Designing a nanobody against CutA from Thermococcus

A surface that mixes charges, rings and exposed backbone poses an awkward chemical problem. Every polar group that a binder covers gives up water and needs a new partner, while the nonpolar patches between them need a close fit. The site considered here, on the divalent-cation tolerance protein CutA from Thermococcus sp., is such a surface, and the binder is a nanobody of 120 residues.

Target sequence: MEMILVYTTFPDMETARRIVGELVKKRIIACANLREHDALYIENGDVVEREEIGALIKTEVGKWKELKEEIRRMHPYKTPLLMRIDVDRVNHEYIEWMEKVLG

Starting nanobody: QVQLQESGGGLVQAGGSLRLSCAASGSLDYIYRMGWYRQAPGKQRELVAAIYLEGATEYANSVKGRFTISRDNAANTVYLQMNSLKPEDTAVYYCNVIISVAPPRLGSYWGQGTQVTVSS

Predicted starting complex, target first:
Amino acid sequence: MEMILVYTTFPDMETARRIVGELVKKRIIACANLREHDALYIENGDVVEREEIGALIKTEVGKWKELKEEIRRMHPYKTPLLMRIDVDRVNHEYIEWMEKVLG
Amino acid sequence: QVQLQESGGGLVQAGGSLRLSCAASGSLDYIYRMGWYRQAPGKQRELVAAIYLEGATEYANSVKGRFTISRDNAANTVYLQMNSLKPEDTAVYYCNVIISVAPPRLGSYWGQGTQVTVSS
């Protein structure tokens, strides 16, 4: 198993829990960490702040295609961030757990 | 930039049925969620039903089994089939759509409302 991290964001916790919960139920992801953060960006020429939820998703490389498809299908943003980070090293016990939950 | 046109409200006897429609027009690139809310005199506006782009639905407990929400993505239209209507369903019904405007921004748009009156 080759572990990957995938980062995406959601407009609020309710949305994040609904979508991430479905991904866990479908065994597309092993788990995800959901955290509040402020997004700063330009809107109408000004820097604005908006609360968002960051989702750090833990899965394996074989799930990447299905994860992309499900996010495209369910995500409230038309063009959501879906950033994949390949994991160089991870403790063996965690990989064993991930193999168990991903089936 | 988004206009919503509601239709299908009116007066109906208890036990009757109505079908609400809401057609969205304008700058509609990605409609994530469409739904119906209602507000009776002196009450807070409440969610009645919502439908997501992928087809998932939500219903208020008070309407489960009686109301059915559906959407026609090609026509940018949401429907609410209301069966077994009760006087308690009397309210102004509002259409709502949530669209992706630009990442990370969403837009929330509301219709003007359509009156539903259920007589005893």

All structures and effects described here are computed, not measured, with each effect resting on a model's assessment of the predicted interface. Residues are numbered sequentially along each chain, without an antibody numbering scheme.

The target presents a helical region bearing Arg18 and Arg72 to Met74, a loop from His75 to Lys78, and strands carrying Tyr41, Glu43, Arg50 and Glu52. The nanobody meets them with its three binding loops, CDR1, CDR2 and CDR3. Each step makes one or two swaps in the parent sequence, meaning the best design so far, and is judged against it.

Step 1. The swap is tyrosine 52 to phenylalanine in CDR2, where the tyrosine packs against the target's Arg18. Computed binding is essentially unchanged, and the parent sequence stays. Phenylalanine lies against the same arginine, which suggests that the ring makes this contact and the hydroxyl adds little.

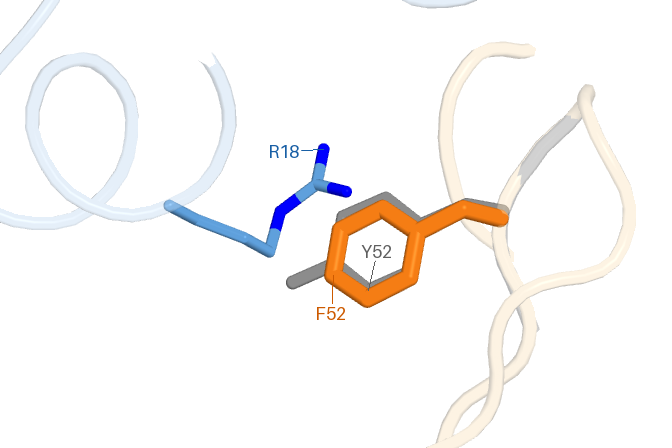
Tyrosine 52 to phenylalanine beside the target's Arg18, with the old side chain in gray, the new one in orange and target residues in blue. Throughout, dashed lines are the polar contacts of just the one model drawn; a bond that most other predictions lack is treated as absent in the text.

Step 2. Next comes leucine 53 to alanine, at a CDR2 position with no steady contact to the target. The calculation strongly disfavors the swap, and it is dropped. The model can no longer place the nanobody with confidence. No lost contact explains this, although the leucine's bulk may support the loop that presents its neighbors, Tyr52 and Glu54.

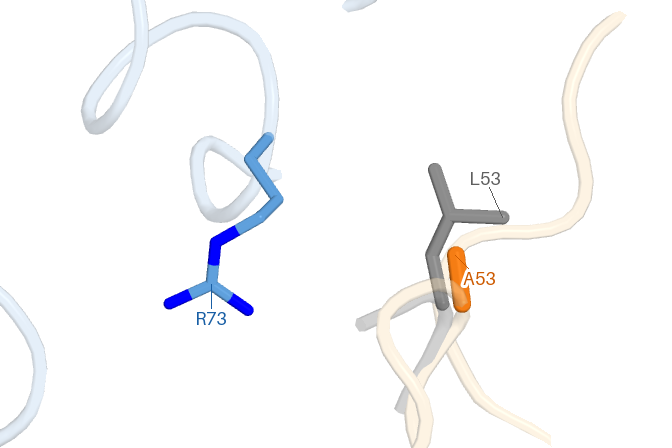
Leucine 53 to alanine, shown with the target's Arg73.

Step 3. Two swaps are made together, glutamate 54 to glutamine in CDR2 and proline 104 to phenylalanine in CDR3. The glutamate forms a salt bridge with the target's Arg18 and rests on Arg73 and Met74. The proline touches the target's Tyr41, Glu52 and Tyr77, with a backbone hydrogen bond to Tyr77. The pair is predicted to diminish binding and is set aside. Gln54 retains only the Arg73 contact, while Phe104 keeps both tyrosines but leaves Glu52. Removing a negative charge from beside two arginines is a plausible cost, but either swap could be responsible.

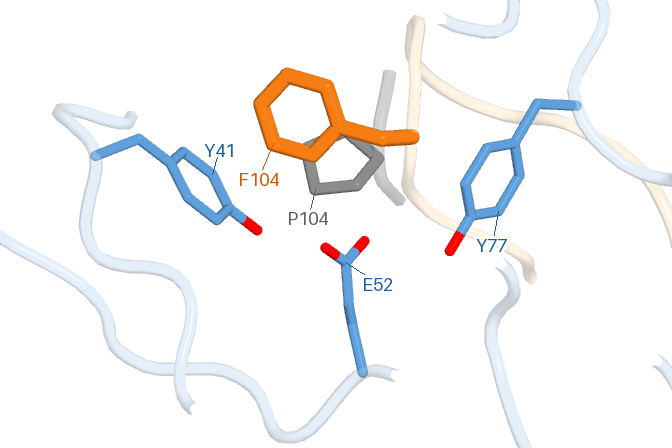
Proline 104 to phenylalanine, with the target's Tyr41, Glu52 and Tyr77.

Step 4. This step combines tyrosine 32 to phenylalanine in CDR1 with serine 100 to tyrosine in CDR3. Tyr32 hydrogen-bonds to the target's Arg18 and lies against His75 and Pro76. Ser100 touches the target's Tyr77 and Lys78 and bonds to the lysine's backbone. The result is a large predicted loss, so the parent sequence stands. No reliable pose emerges for inspection. The missing hydroxyl at 32 may matter, or a rigid ring at 100 may crowd the target's loop.

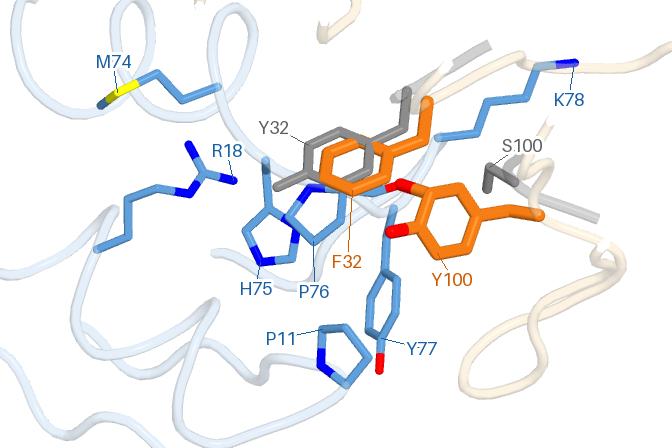
Tyrosine 32 to phenylalanine and serine 100 to tyrosine, near the target's Arg18 and the stretch from Met74 to Lys78.

Step 5. The swap is proline 104 to arginine, replacing the ring that sits against the target's Tyr41, Glu52 and Tyr77. The variant is predicted to bind better and becomes the parent sequence. Arg104 still packs on Tyr41 and now forms a salt bridge with Glu52, although the binder's Arg105 loses its packing against Glu43. Arginine probably suits this spot because its long stem can lie along a ring while its charged tip reaches a carboxylate.

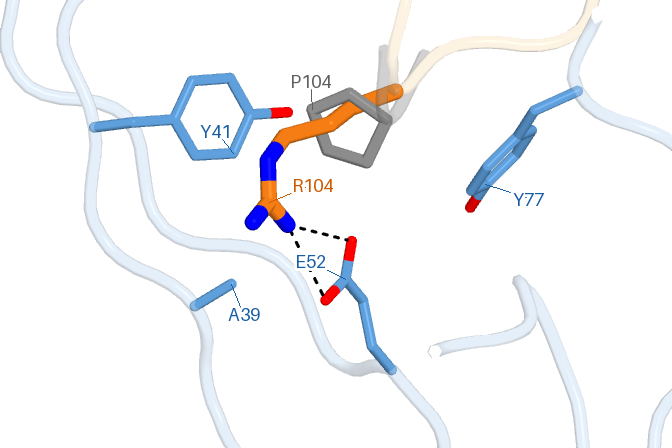
Proline 104 to arginine, with the target's Ala39, Tyr41, Glu52 and Tyr77.

Step 6. Here the change is serine 100 to leucine, at a position where the serine hydrogen-bonds to the backbone of the target's Lys78. Computed binding goes up, and the leucine is carried forward. It packs against the target's Tyr77, as Arg104 now does too, and Arg105 gains contact with Arg50. In CDR1, Tyr30 moves its hydrogen bond from the backbone of the target's His75 to that of Pro76 and leaves Tyr77, while Tyr32 leaves His75. Covering an aromatic ring with a nonpolar side chain appears to be worth more than the serine's bond.

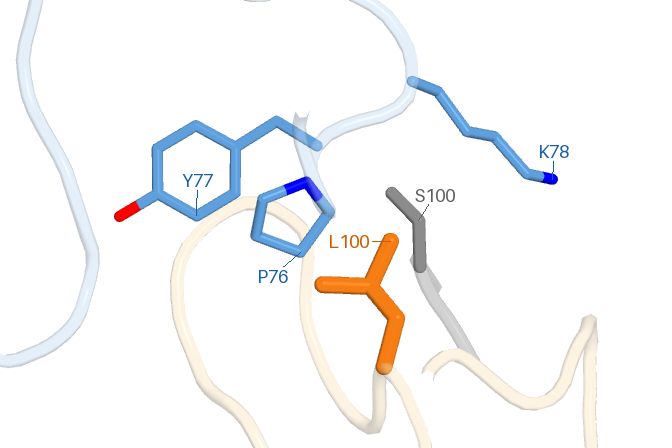
Serine 100 to leucine, beside the target's Pro76, Tyr77 and Lys78.

Step 7. This step changes arginine 104 to proline. The arginine lies on the target's Tyr41 and Tyr77, pairs with Glu52 and makes a backbone hydrogen bond to Tyr77. The swap is disfavored by the calculation, and arginine stays. Proline touches the target's Tyr41, Arg50 and Glu52, and the adjacent Pro103 takes up contact with Tyr77. That packing apparently cannot replace the salt bridge and the backbone bond.

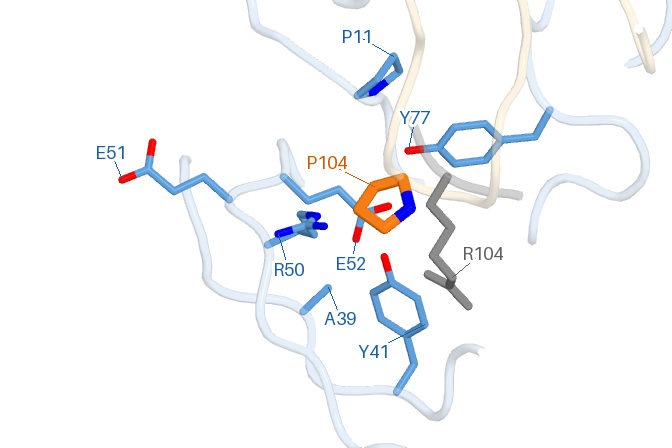
Arginine 104 to proline, among target residues including Tyr41, Arg50, Glu52 and Tyr77.

Step 8. The swaps are tyrosine 30 to arginine and leucine 53 to isoleucine. Tyr30 bonds to the backbone of the target's Pro76 and packs on Lys78, whereas Leu53 has no lasting contact. Together they give a predicted gain, and both enter the parent sequence. Arg30 keeps the Lys78 contact and hydrogen-bonds to the backbone of the target's Arg72, His75 and Pro76, while Ile53 packs against Met74. Where a helix ends, backbone carbonyls are often left without partners, and arginine can donate hydrogen bonds to several at once. Isoleucine is also a natural neighbor for methionine, so the credit cannot be divided from this step alone.

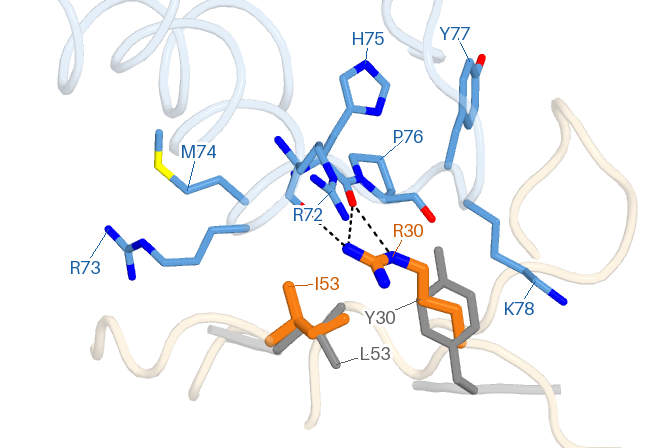
Tyrosine 30 to arginine and leucine 53 to isoleucine, along the target's Arg72 to Lys78.

Step 9. Arginine 30 to tyrosine is paired with leucine 100 to serine. The arginine holds the target's backbone at Arg72, His75 and Pro76 and touches Lys78, and the leucine covers Tyr77 and Lys78. Computed binding goes down, and neither swap is kept. Tyr30 packs along the target's Pro76 to Lys78, but of its predecessor's backbone bonds it retains only the one to His75. Ser100 touches Tyr77 and regains its bond to Lys78, while Arg104 slips off Tyr77. Both the thinner hydrogen bonding and the smaller nonpolar surface could contribute.

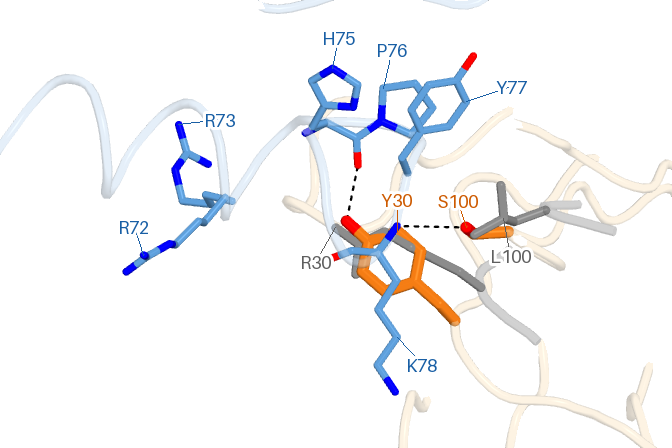
Arginine 30 to tyrosine and leucine 100 to serine, with the target's Arg72, Arg73 and His75 to Lys78.

Step 10. This step makes leucine 28 to isoleucine in CDR1 and tyrosine 52 to phenylalanine in CDR2. Leu28 has no steady partner on the target, and Tyr52 rests on Arg18. Predicted binding holds about level, leaving the parent sequence in place. Ile28 likewise finds no partner, Phe52 keeps the arginine contact, and Arg30 picks up contact with the target's Tyr77. Both swaps conserve the character of the side chain, which probably explains the indifference.

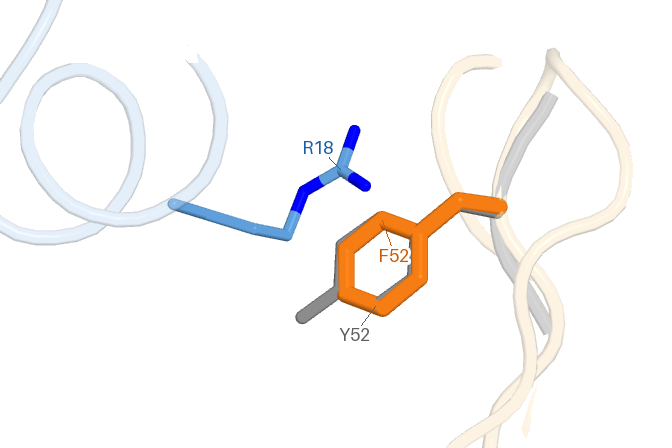
Tyrosine 52 to phenylalanine, next to the target's Arg18.

Step 11. Tyrosine 52 to phenylalanine is now made alone, again at the ring that lies on the target's Arg18. The calculation shows no clear preference, and tyrosine is retained. The packing persists, so the hydroxyl seems dispensable in this background as well.

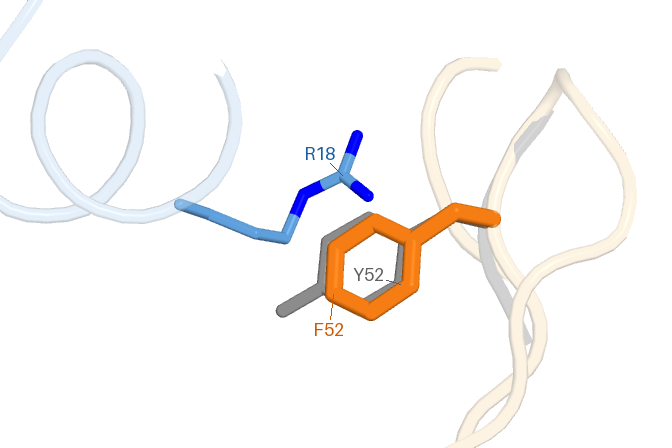
Tyrosine 52 to phenylalanine as a single swap, with the target's Arg18.

Step 12. Arginine 104 to proline is made in the parent sequence that now carries Arg30 and Ile53. The arginine still engages the target's Tyr41, Glu52 and Tyr77. The variant is predicted to bind worse and is discarded. Proline again touches the target's Tyr41, Arg50 and Glu52, while the binder's Pro103 and Arg30 gain contact with Tyr77. As in step 7, the likely cost is the loss of the salt bridge and backbone bond.

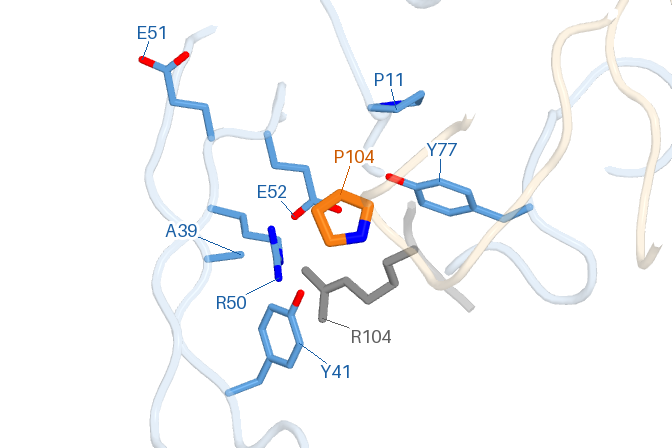
Arginine 104 to proline, shown with target residues including Tyr41, Arg50, Glu52 and Tyr77.

Step 13. Two CDR3 swaps follow, valine 101 to serine and proline 103 to serine. The valine has no steady target contact, and the proline only grazes the target's Tyr77. They are predicted to diminish binding and are not adopted. Ser101 makes no steady contact either, and Ser103 and Arg104 form backbone hydrogen bonds with the target's Arg50. However, the binder's Asp29 loses its salt bridge to Lys78, Leu100 leaves that lysine, and Arg104 leaves Tyr41. Valine and proline both restrict the backbone, so replacing them may let the loop settle differently.

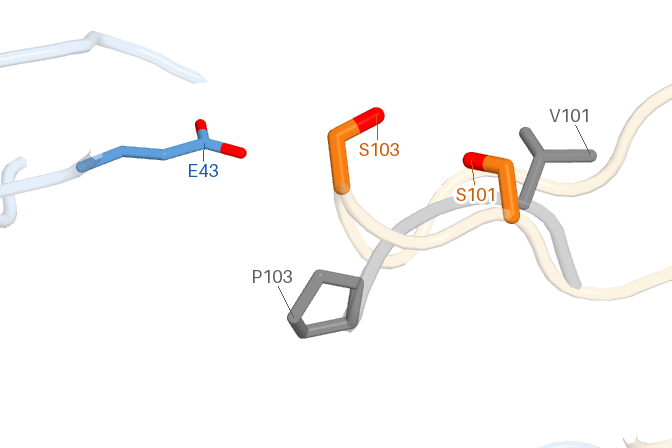
Valine 101 to serine and proline 103 to serine near the target's Glu43, with the old binder laid onto the new pose.

Step 14. This step joins arginine 30 to tyrosine with arginine 104 to proline. The first arginine bonds to the target's backbone at Arg72, His75 and Pro76, and the second pairs with Glu52 and lies on Tyr41 and Tyr77. Computed binding falls steeply, and both arginines stay. Tyr30 packs on the target's loop but bonds only to His75, and Pro104 offers packing without a salt bridge. The drop exceeds that for the proline alone in step 12, which suggests that Arg30 makes a contribution of its own.

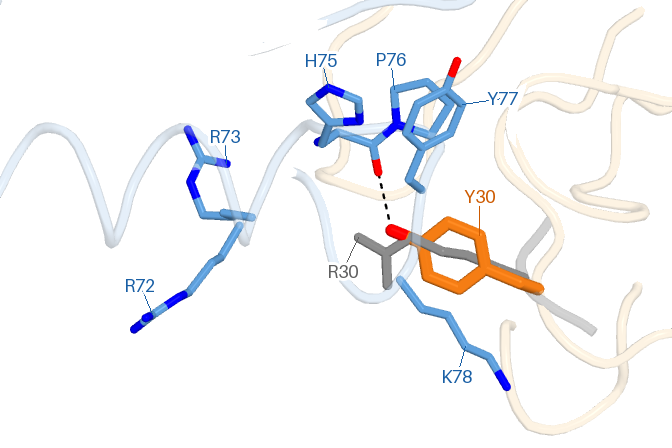
Arginine 30 to tyrosine, beside the target's Arg72, Arg73 and His75 to Lys78.

Step 15. The same positions receive arginine 30 to leucine and arginine 104 to glutamine, replacing the partners of the target's loop backbone and of its Glu52. A large predicted loss follows, and the parent sequence is kept. Leu30 touches only the target's Pro76. Gln104 keeps the packing and backbone bond with Tyr77 but loses Tyr41 and Glu52, and the binder's Glu54 loses a backbone bond to Arg73. Leucine has no side-chain donors and glutamine has no charge, so each probably fails to do the arginine's job, though their shares are unknown.

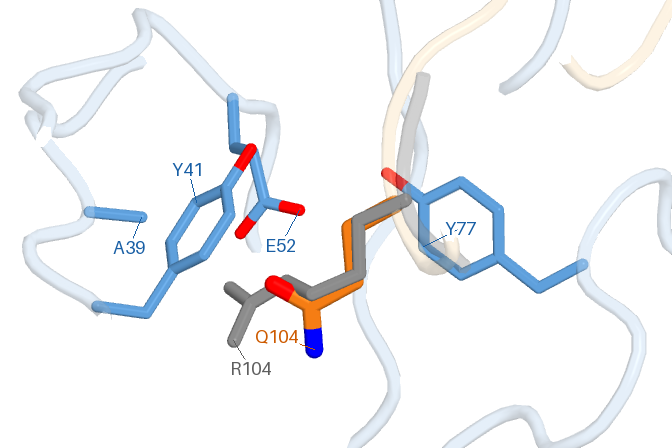
Arginine 104 to glutamine, with the target's Ala39, Tyr41, Glu52 and Tyr77.

Step 16. The swap is tyrosine 32 to asparagine, where the tyrosine packs against the target's Thr15 and Pro76 and hydrogen-bonds to Arg18. The calculation disfavors it, and tyrosine remains. Asn32 touches Pro76 alone. Although polar, it seems too short to span the gap to Arg18 or to fill the space of the ring.

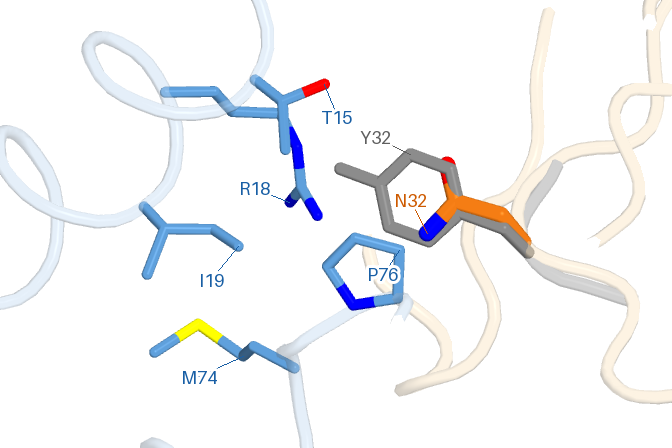
Tyrosine 32 to asparagine, among target residues including Thr15, Arg18 and Pro76.

The best design overall is the parent sequence established in step 8, which carries tyrosine 30 to arginine, leucine 53 to isoleucine, serine 100 to leucine and proline 104 to arginine. It is predicted to bind far better than the starting nanobody, and its interface is modelled with confidence.

Final nanobody: QVQLQESGGGLVQAGGSLRLSCAASGSLDRIYRMGWYRQAPGKQRELVAAIYIEGATEYANSVKGRFTISRDNAANTVYLQMNSLKPEDTAVYYCNVIILVAPRRLGSYWGQGTQVTVSS

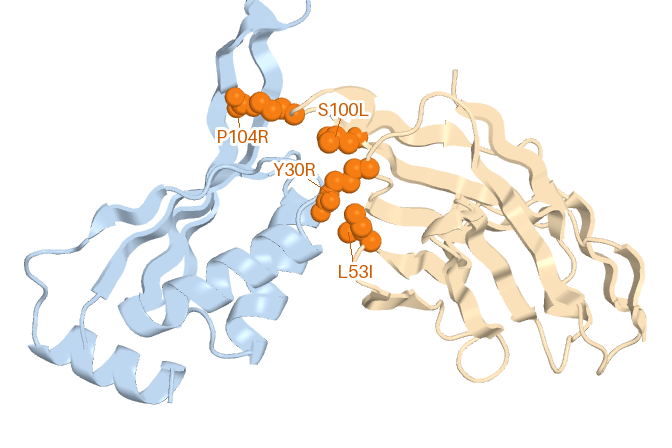
The whole final complex, with the target in pale blue, the binder in pale orange and the side chains that differ from the start as orange spheres.

Against this target, the predictions favor a binder that surrounds the loop from His75 to Lys78 and matches the charges on either side. Arginine at binder position 30 supplies hydrogen bonds to the target's backbone, leucine at 100 covers Tyr77 and Lys78, and arginine at 104 lies along Tyr41 and Tyr77 while pairing with Glu52. Around the target's Arg18, the predictions favor tyrosine at binder position 32 and accept either tyrosine or phenylalanine at 52. Position 53 appears to need a bulky aliphatic side chain, with isoleucine reaching the target's Met74. The binder's Asp29, Glu54 and Arg105 form salt bridges with Lys78, Arg18 and Glu43 respectively, and Leu106 rests on Pro11 and Pro76, although none of these four is tested alone.

The predictions disfavor shrinking binder positions 32 or 53, giving up the arginines at 30 and 104, and replacing Val101 and Pro103 together with serines. Glutamine at 54 and tyrosine at 100 also call for caution, though each appears only as part of a disfavored pair.